Mutations in a nanobody directed at a winged helix-turn-helix protein

A helical tyrosine, set between nonpolar residues and a patch of aspartates, marked the site on the target, a winged helix-turn-helix domain-containing protein from Actinomycetes. All structures and binding effects described here were predicted, and none was measured.

Target sequence, possibly a single domain: MLPENDDDDVGPHPDIRPGAPTPLYEQVADLIEARVRAGELKVESRLPAERDLRDYYGVAYVTIRRAMEILRERGTVQTVHGRGTFVVRMPRSK

Starting nanobody (VHH), numbered sequentially along the chain: QVQLQESGGGLVQAGGSLRLSCAASERNVFVASYGWFRQGPGKEREFAAAIRTDDDSTYYADSVKGRFTISRDNDKNTVYLQMNSLKPDDTAVYYCAAGFRPSRRFLTRPEEYNYWGQGTQVTVSS

Computed backbone of the complex, before any changes:
Amino acid sequence: MLPENDDDDVGPHPDIRPGAPTPLYEQVADLIEARVRAGELKVESRLPAERDLRDYYGVAYVTIRRAMEILRERGTVQTVHGRGTFVVRMPRSK
Amino acid sequence: QVQLQESGGGLVQAGGSLRLSCAASERNVFVASYGWFRQGPGKEREFAAAIRTDDDSTYYADSVKGRFTISRDNDKNTVYLQMNSLKPDDTAVYYCAAGFRPSRRFLTRPEEYNYWGQGTQVTVSS
């Protein structure tokens, strides 16, 4: 049992802004692309599973699924059935 | 999807030291916390130490505080547990774990960790 622990960790990752006009799924997609542009995620590397991304960003699973759809539509990632989702292109600067 | 492999366990006399290593199979910038847990004979798996990846801050169970040090090497994707002043009660299988949940607190419960290593045995003889 965690002493003095408080359960106020139910909110999203600090870089997620729920009150902003940008939808959450777009915010997640933008944050992932920012990490690719920064060199933290390399082209050809594999993203974590969607449930791990859900835990990391602290958002609903459907939000992660929509974010992955956006990244696929942008051409930043490609999903290979049975193998995962991979970064396949350097995203353009905003 | 993160594969973790512990090493460095073994037999040591009381008062001795061991350094455990936990190698991650690939760099994963989404891991928020690494932890060490241990399970002694006939006991439940219990928390020993955690390190946050955002600022490398650390947290320890009272039973190991001052004797154990968790650390990491970003370049090698490796987490360490330096264990000093070992006691027979430290005898356990030690598990490395990786958790993805970012938190303002340290993650000390096993269910908060997503991926686990196979464990390495540490035996402290009197």

Initially, the binder's CDR1 loop lay against target Arg35, Leu41, Pro48, Leu53, Tyr56 and Tyr57, while CDR3 reached Asp9, Asp52 and Asp55. Each mutant was made from and compared with the working design, the best design up to that point.

The first mutation, F100P, replaced a CDR3 phenylalanine that rested against target Pro48 and Asp52. It was computed to be unfavorable. Proline touched Asp55 instead, binder Pro102 left target Tyr56, and binder Glu26 lost its salt bridge to Arg46. The smaller, more constrained residue probably reshaped the loop.

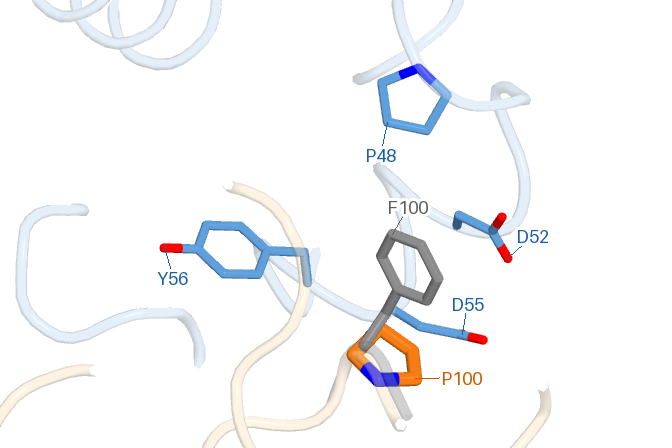
F100P, with the old side chain in gray, the new one in orange and target Pro48, Asp52, Asp55 and Tyr56 in blue. Each close-up shows one of several predicted models, with close polar atoms joined by dashes; the text goes by what most predictions agree on, which may be fewer bonds.

In CDR1, E26Y replaced the glutamate paired with target Arg46, and F30G removed a ring nestled among target Leu41, Pro48, Leu53, Tyr56 and Tyr57. The pair was computed to be strongly unfavorable. No reliable binding arrangement emerged. Emptying this hydrophobic pocket was a plausible cause, although the mutations were not separated.

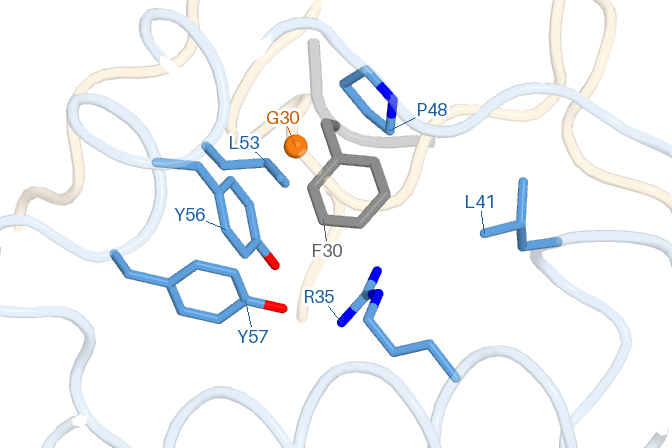
F30G with target Arg35, Leu41, Pro48, Leu53, Tyr56 and Tyr57.

R105S and N114V altered CDR3 residues that made a salt bridge to target Asp9 and a hydrogen bond to Asp55, respectively. This mutant was computed to be unfavorable. Ser105 hydrogen-bonded to Asp9, while Val114 only grazed target Arg51 and Asp52. Losing either the charge or the amide could have worsened the match to the acidic surface.

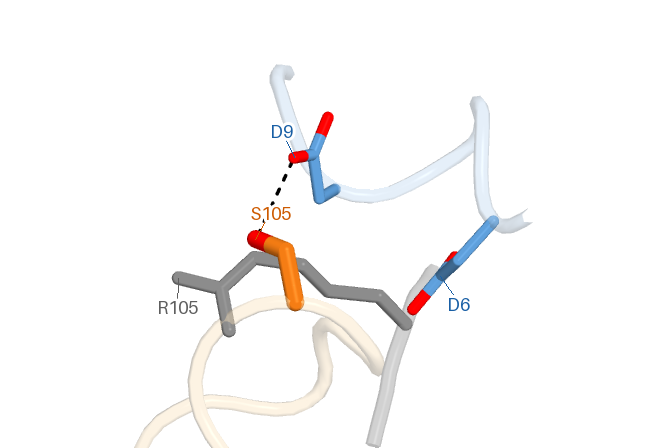
R105S near target Asp6 and Asp9, with the old binder laid onto the new pose.

F100Y and N114Y put tyrosines in place of the ring against target Pro48 and Asp52 and the amide bonded to Asp55. Together they were computed to be strongly unfavorable, and the binder could not be placed with confidence. Crowding at either position may have been responsible.

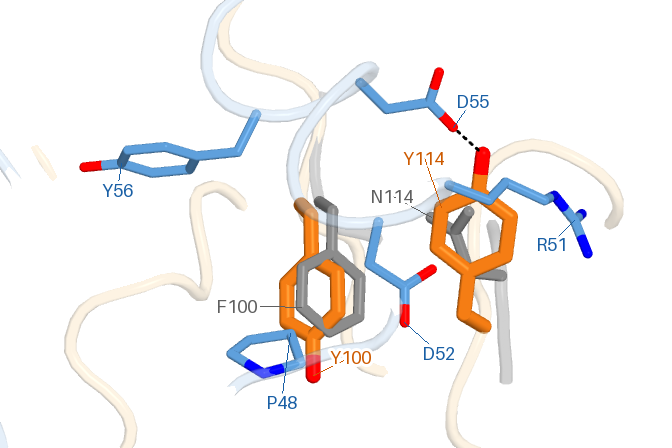
F100Y and N114Y with target Pro48, Arg51, Asp52, Asp55 and Tyr56.

F30E exchanged the ring in the target's Leu41, Leu53 and Tyr56 pocket for a carboxylate. The change was computed to be strongly unfavorable and gave no dependable model of the complex. Burying a charge among nonpolar residues was probably too costly.

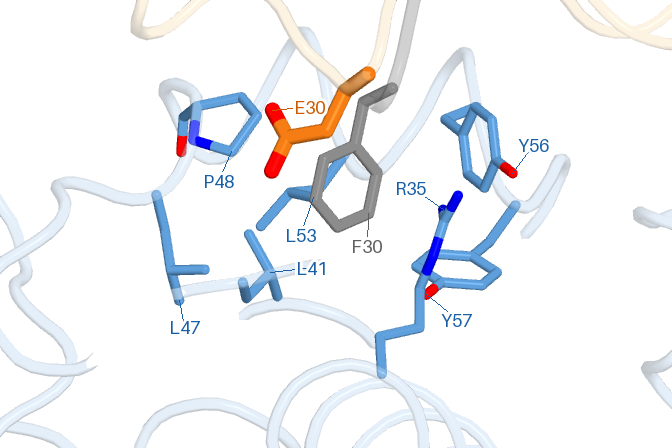
F30E laid onto the earlier design's pose, with target residues including Leu41, Pro48, Leu53 and Tyr56.

V29P changed a CDR1 valine that touched target Arg35 and Leu41, and S103N changed a CDR3 serine hydrogen-bonded to target Asp9. The combination was computed to be strongly favorable, and both mutations entered the working design. Pro29 retained the Leu41 contact and a backbone hydrogen bond to Arg35, while Asn103 bonded to the backbone of target Gly11. Binder Phe100 gained a backbone hydrogen bond with Tyr56, Arg101 settled against Asp55 and Phe30 reached Arg35, although Arg105 lost its salt bridge to Asp9. Proline may have stiffened CDR1 while asparagine reseated CDR3, but this mutant could not apportion the gain.

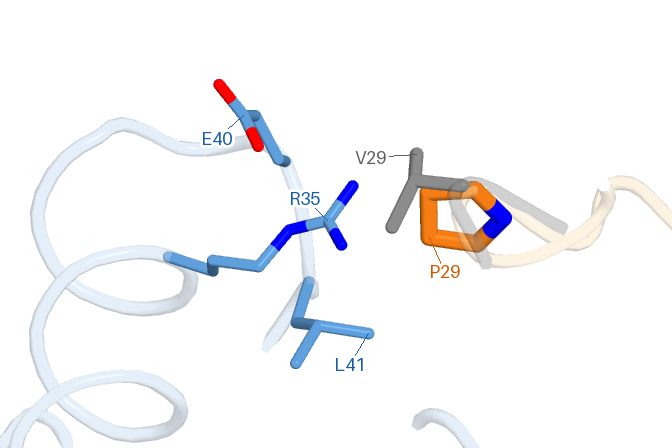
V29P beside target Arg35, Glu40 and Leu41.

R109K replaced a CDR3 arginine that formed a salt bridge with target Glu4. Its effect was computed to be about neutral, and it was not kept. Lysine paired with target Asp7, while binder Arg104 lost its own bridge to that residue, suggesting a reshuffling of similar charge pairs.

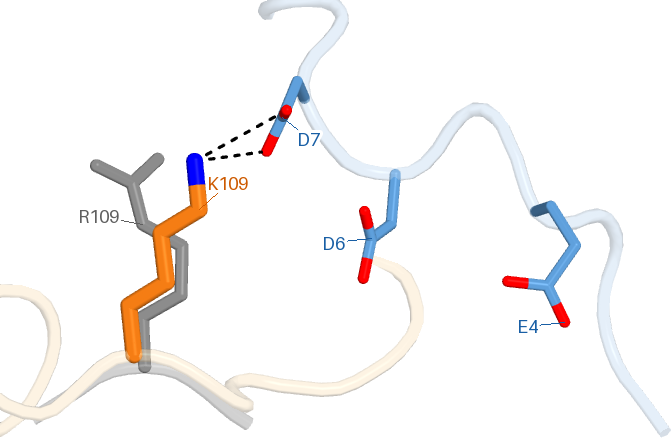
R109K with target Glu4, Asp6 and Asp7.

N103V and N114S removed the amide bonded to target Gly11 and the one now bonded to Asp52 and Asp55. The double mutant was computed to be unfavorable. Val103 leaned on target Asp8, and Ser114 scarcely reached its aspartates. The binder also lost the Phe100 backbone bond to Tyr56 and the Arg104 bridge to Asp7. Weaker hydrogen bonding at either position could have explained the result.

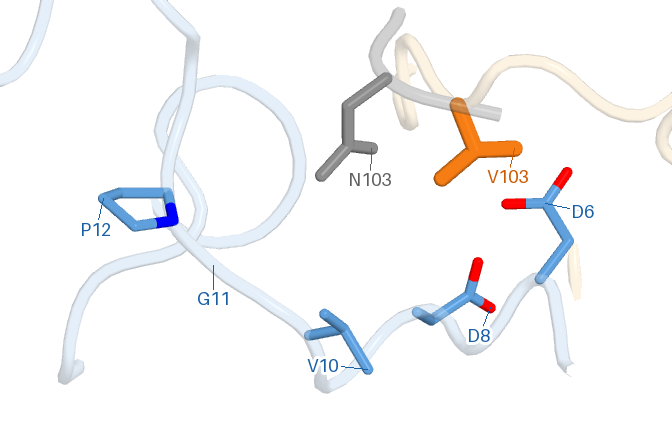
N103V with target Asp6, Asp8, Val10, Gly11 and Pro12.

R109N took the charge from the residue paired with target Glu4. This was computed to make little difference, so arginine stayed. Asn109 made no lasting contact with the target, which implied that the salt bridge had contributed little.

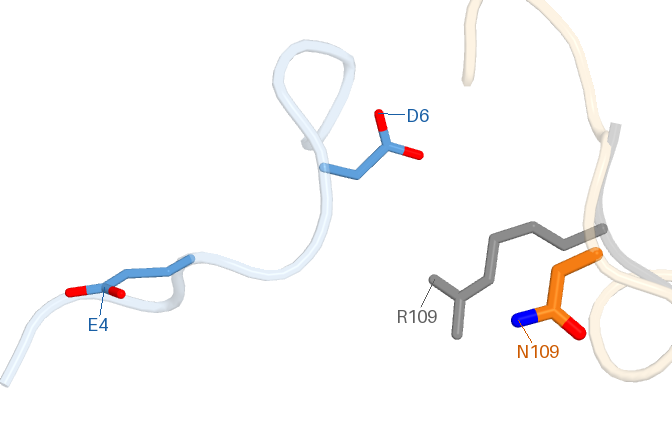
R109N with target Glu4 and Asp6.

F30I substituted a branched aliphatic chain for the ring that touched target Arg35, Leu41, Pro48, Leu53, Tyr56 and Tyr57. It was computed to be strongly unfavorable. Isoleucine met Pro48, Asp52, Leu53 and Tyr56 but missed the rest of the pocket, and binder Arg101 lost its hold on Asp55. New framework contacts with target Leu2 and Pro3 did not compensate. Hydrophobicity alone was apparently insufficient without the reach of a flat ring.

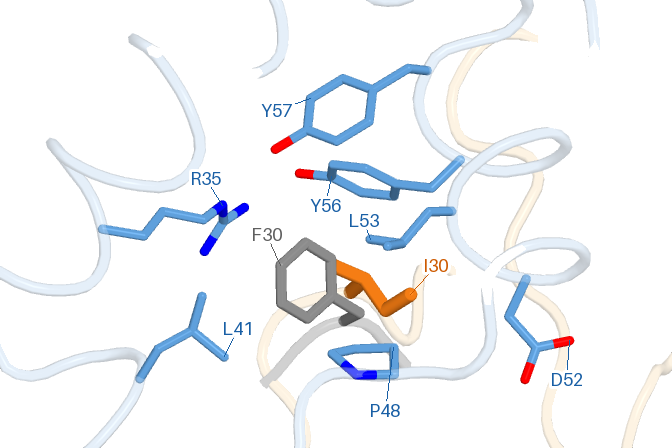
F30I with target Arg35, Leu41, Pro48, Asp52, Leu53, Tyr56 and Tyr57.

Y115W enlarged a CDR3 tyrosine that both lay against target Asp52 and hydrogen-bonded to it. The substitution was computed to be strongly unfavorable. Tryptophan only brushed Asp52, the binder shifted, and its Arg104 lost the bridge to Asp7. The indole probably could not reproduce the fit and hydrogen-bond geometry of the phenol.

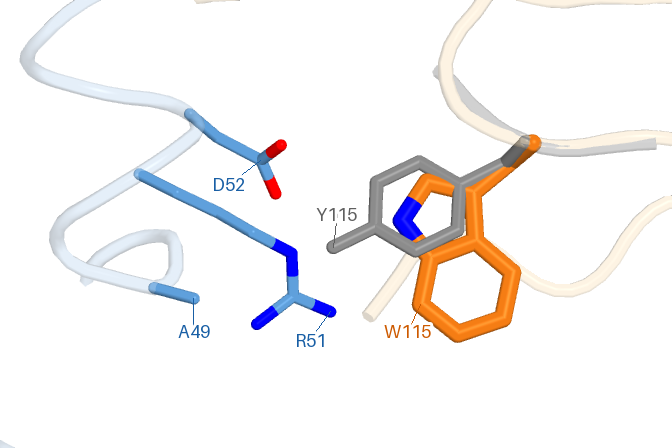
Y115W beside target Ala49, Arg51 and Asp52.

F30W enlarged the CDR1 ring that lay by target Arg35 in the hydrophobic pocket. It was computed to be favorable and joined V29P and S103N in the working design. Trp30 contacted target Leu41, Pro48, Leu53, Tyr56 and Tyr57, though no longer Arg35. Since it gained no partners, the contacts alone did not explain the improvement. A broader ring may have filled the pocket more completely, consistent with the results for glycine, glutamate and isoleucine.

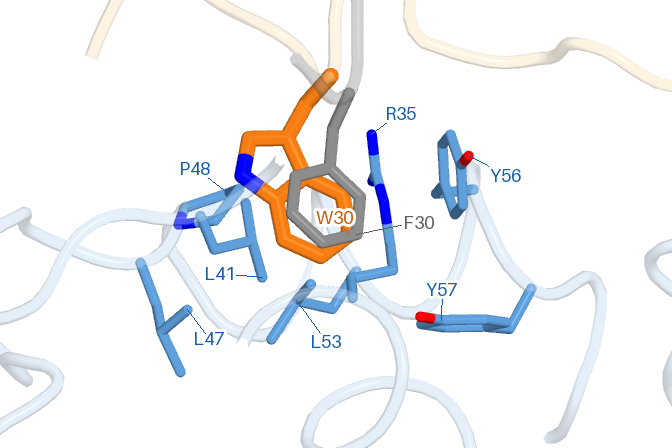
F30W with target Arg35, Leu41, Leu47, Pro48, Leu53, Tyr56 and Tyr57.

N103S restored serine in place of the asparagine bonded to the backbone of target Gly11. The reversion was computed to be unfavorable. Serine returned to target Asp9, the binder moved, and its Arg101 lost both packing and a salt bridge with Asp55. This isolated a benefit of Asn103, which probably held CDR3 in a better position.

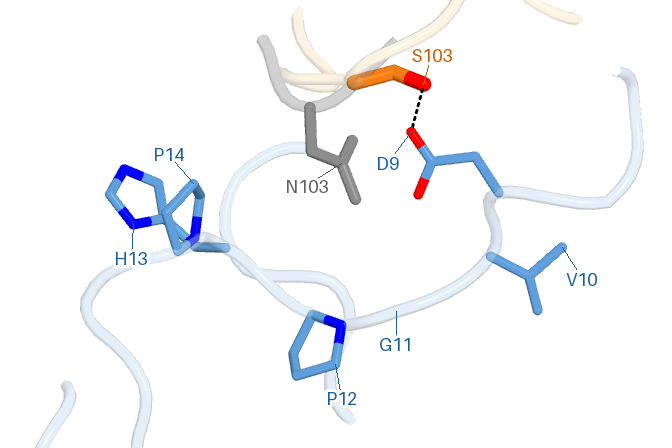
N103S with the target segment from Asp9 to Pro14.

R109K was made again in the Trp30 background, where the arginine paired with target Asp6. The outcome was computed to be essentially unchanged, and the mutation was not adopted. Lysine found no steady partner, further suggesting that position 109 mattered little.

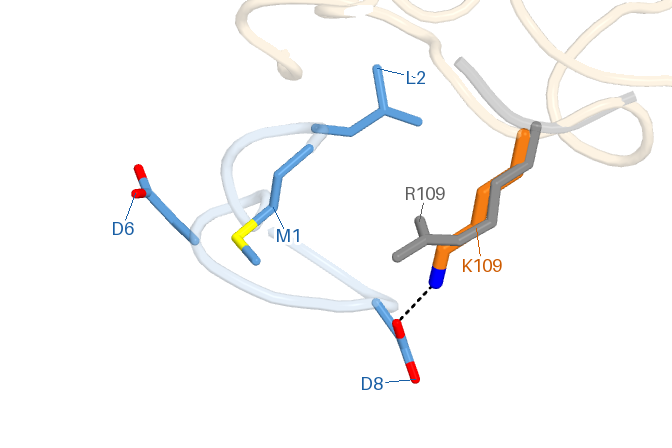
R109K with target Met1, Leu2, Asp6 and Asp8.

R104Y replaced a CDR3 arginine now bridged to target Asp6, and Y115K replaced the tyrosine bonded to Asp52. These mutations were computed to be strongly unfavorable in combination. Tyr104 rested on target Pro14, Lys115 had no persistent contact, and the binder shifted, gaining a bridge from Arg105 to Asp7 but losing that from Arg101 to Asp55. Either mutation could have been responsible, but lysine evidently did not pair with Asp52 despite its opposite charge.

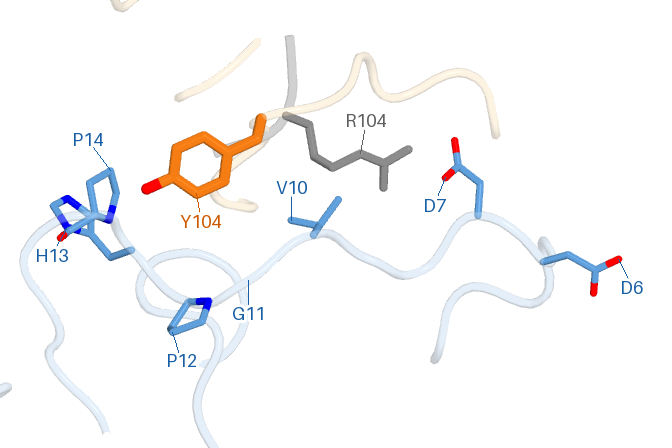
R104Y with target residues including Asp6, Asp7, Gly11 and Pro14.

R104G removed the side chain bridged to target Asp6 with no accompanying mutation. It was computed to be unfavorable. Glycine made no stable contact, and binder Arg101 lost its bridge to Asp55, although Arg109 gained one to Asp7. Both the missing charge and a more flexible loop may have contributed.

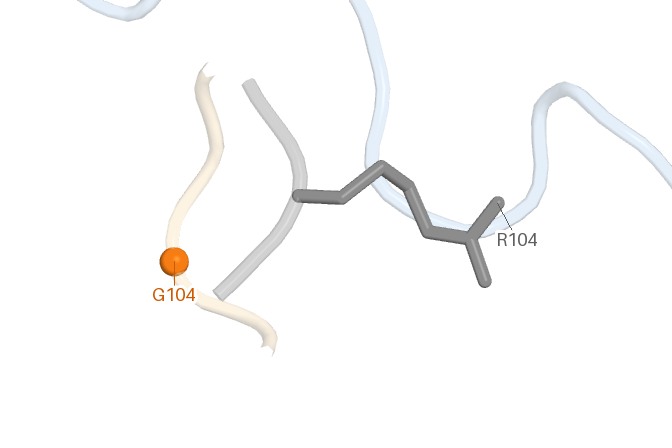
R104G, with the old binder laid onto the new pose and no target residue close enough to be drawn.

The best design overall carried V29P, F30W and S103N. Relative to the start, this set was computed to be strongly favorable, and the interface was predicted with confidence.

Final sequence: QVQLQESGGGLVQAGGSLRLSCAASERNPWVASYGWFRQGPGKEREFAAAIRTDDDSTYYADSVKGRFTISRDNDKNTVYLQMNSLKPDDTAVYYCAAGFRPNRRFLTRPEEYNYWGQGTQVTVSS

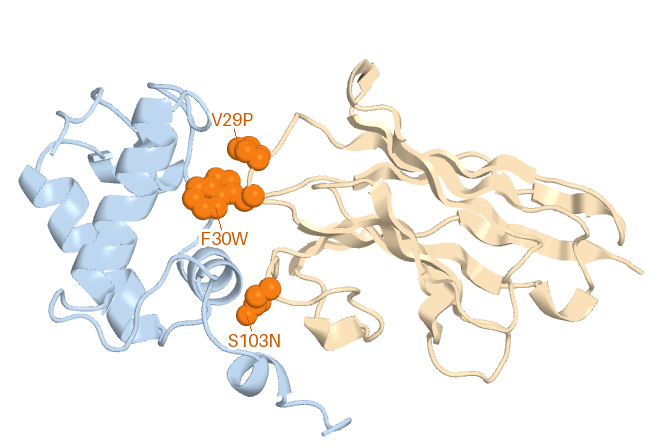
The final complex, with the target in pale blue, the binder in pale orange and the side chains changed from the start as orange spheres.

The predictions favored a large aromatic residue at binder position 30, preferably tryptophan, in the pocket formed by target Leu41, Pro48, Leu53, Tyr56 and Tyr57. Proline suited the adjacent position 29, although it was never tested alone. In CDR3, they favored Phe100 against target Pro48 and Asp52, Asn103 bonded to the Gly11 backbone, Tyr115 bonded to Asp52, and Arg104 facing the acidic N-terminal segment. Support was less direct for Asn114, which was mutated only alongside other residues, and for the Arg101 bridge to Asp55, which several unfavorable mutants lost. Position 109 tolerated lysine or asparagine. The predictions argued against small, branched or charged residues at position 30, proline at 100, serine at 103, glycine at 104 and a bulkier ring at 115.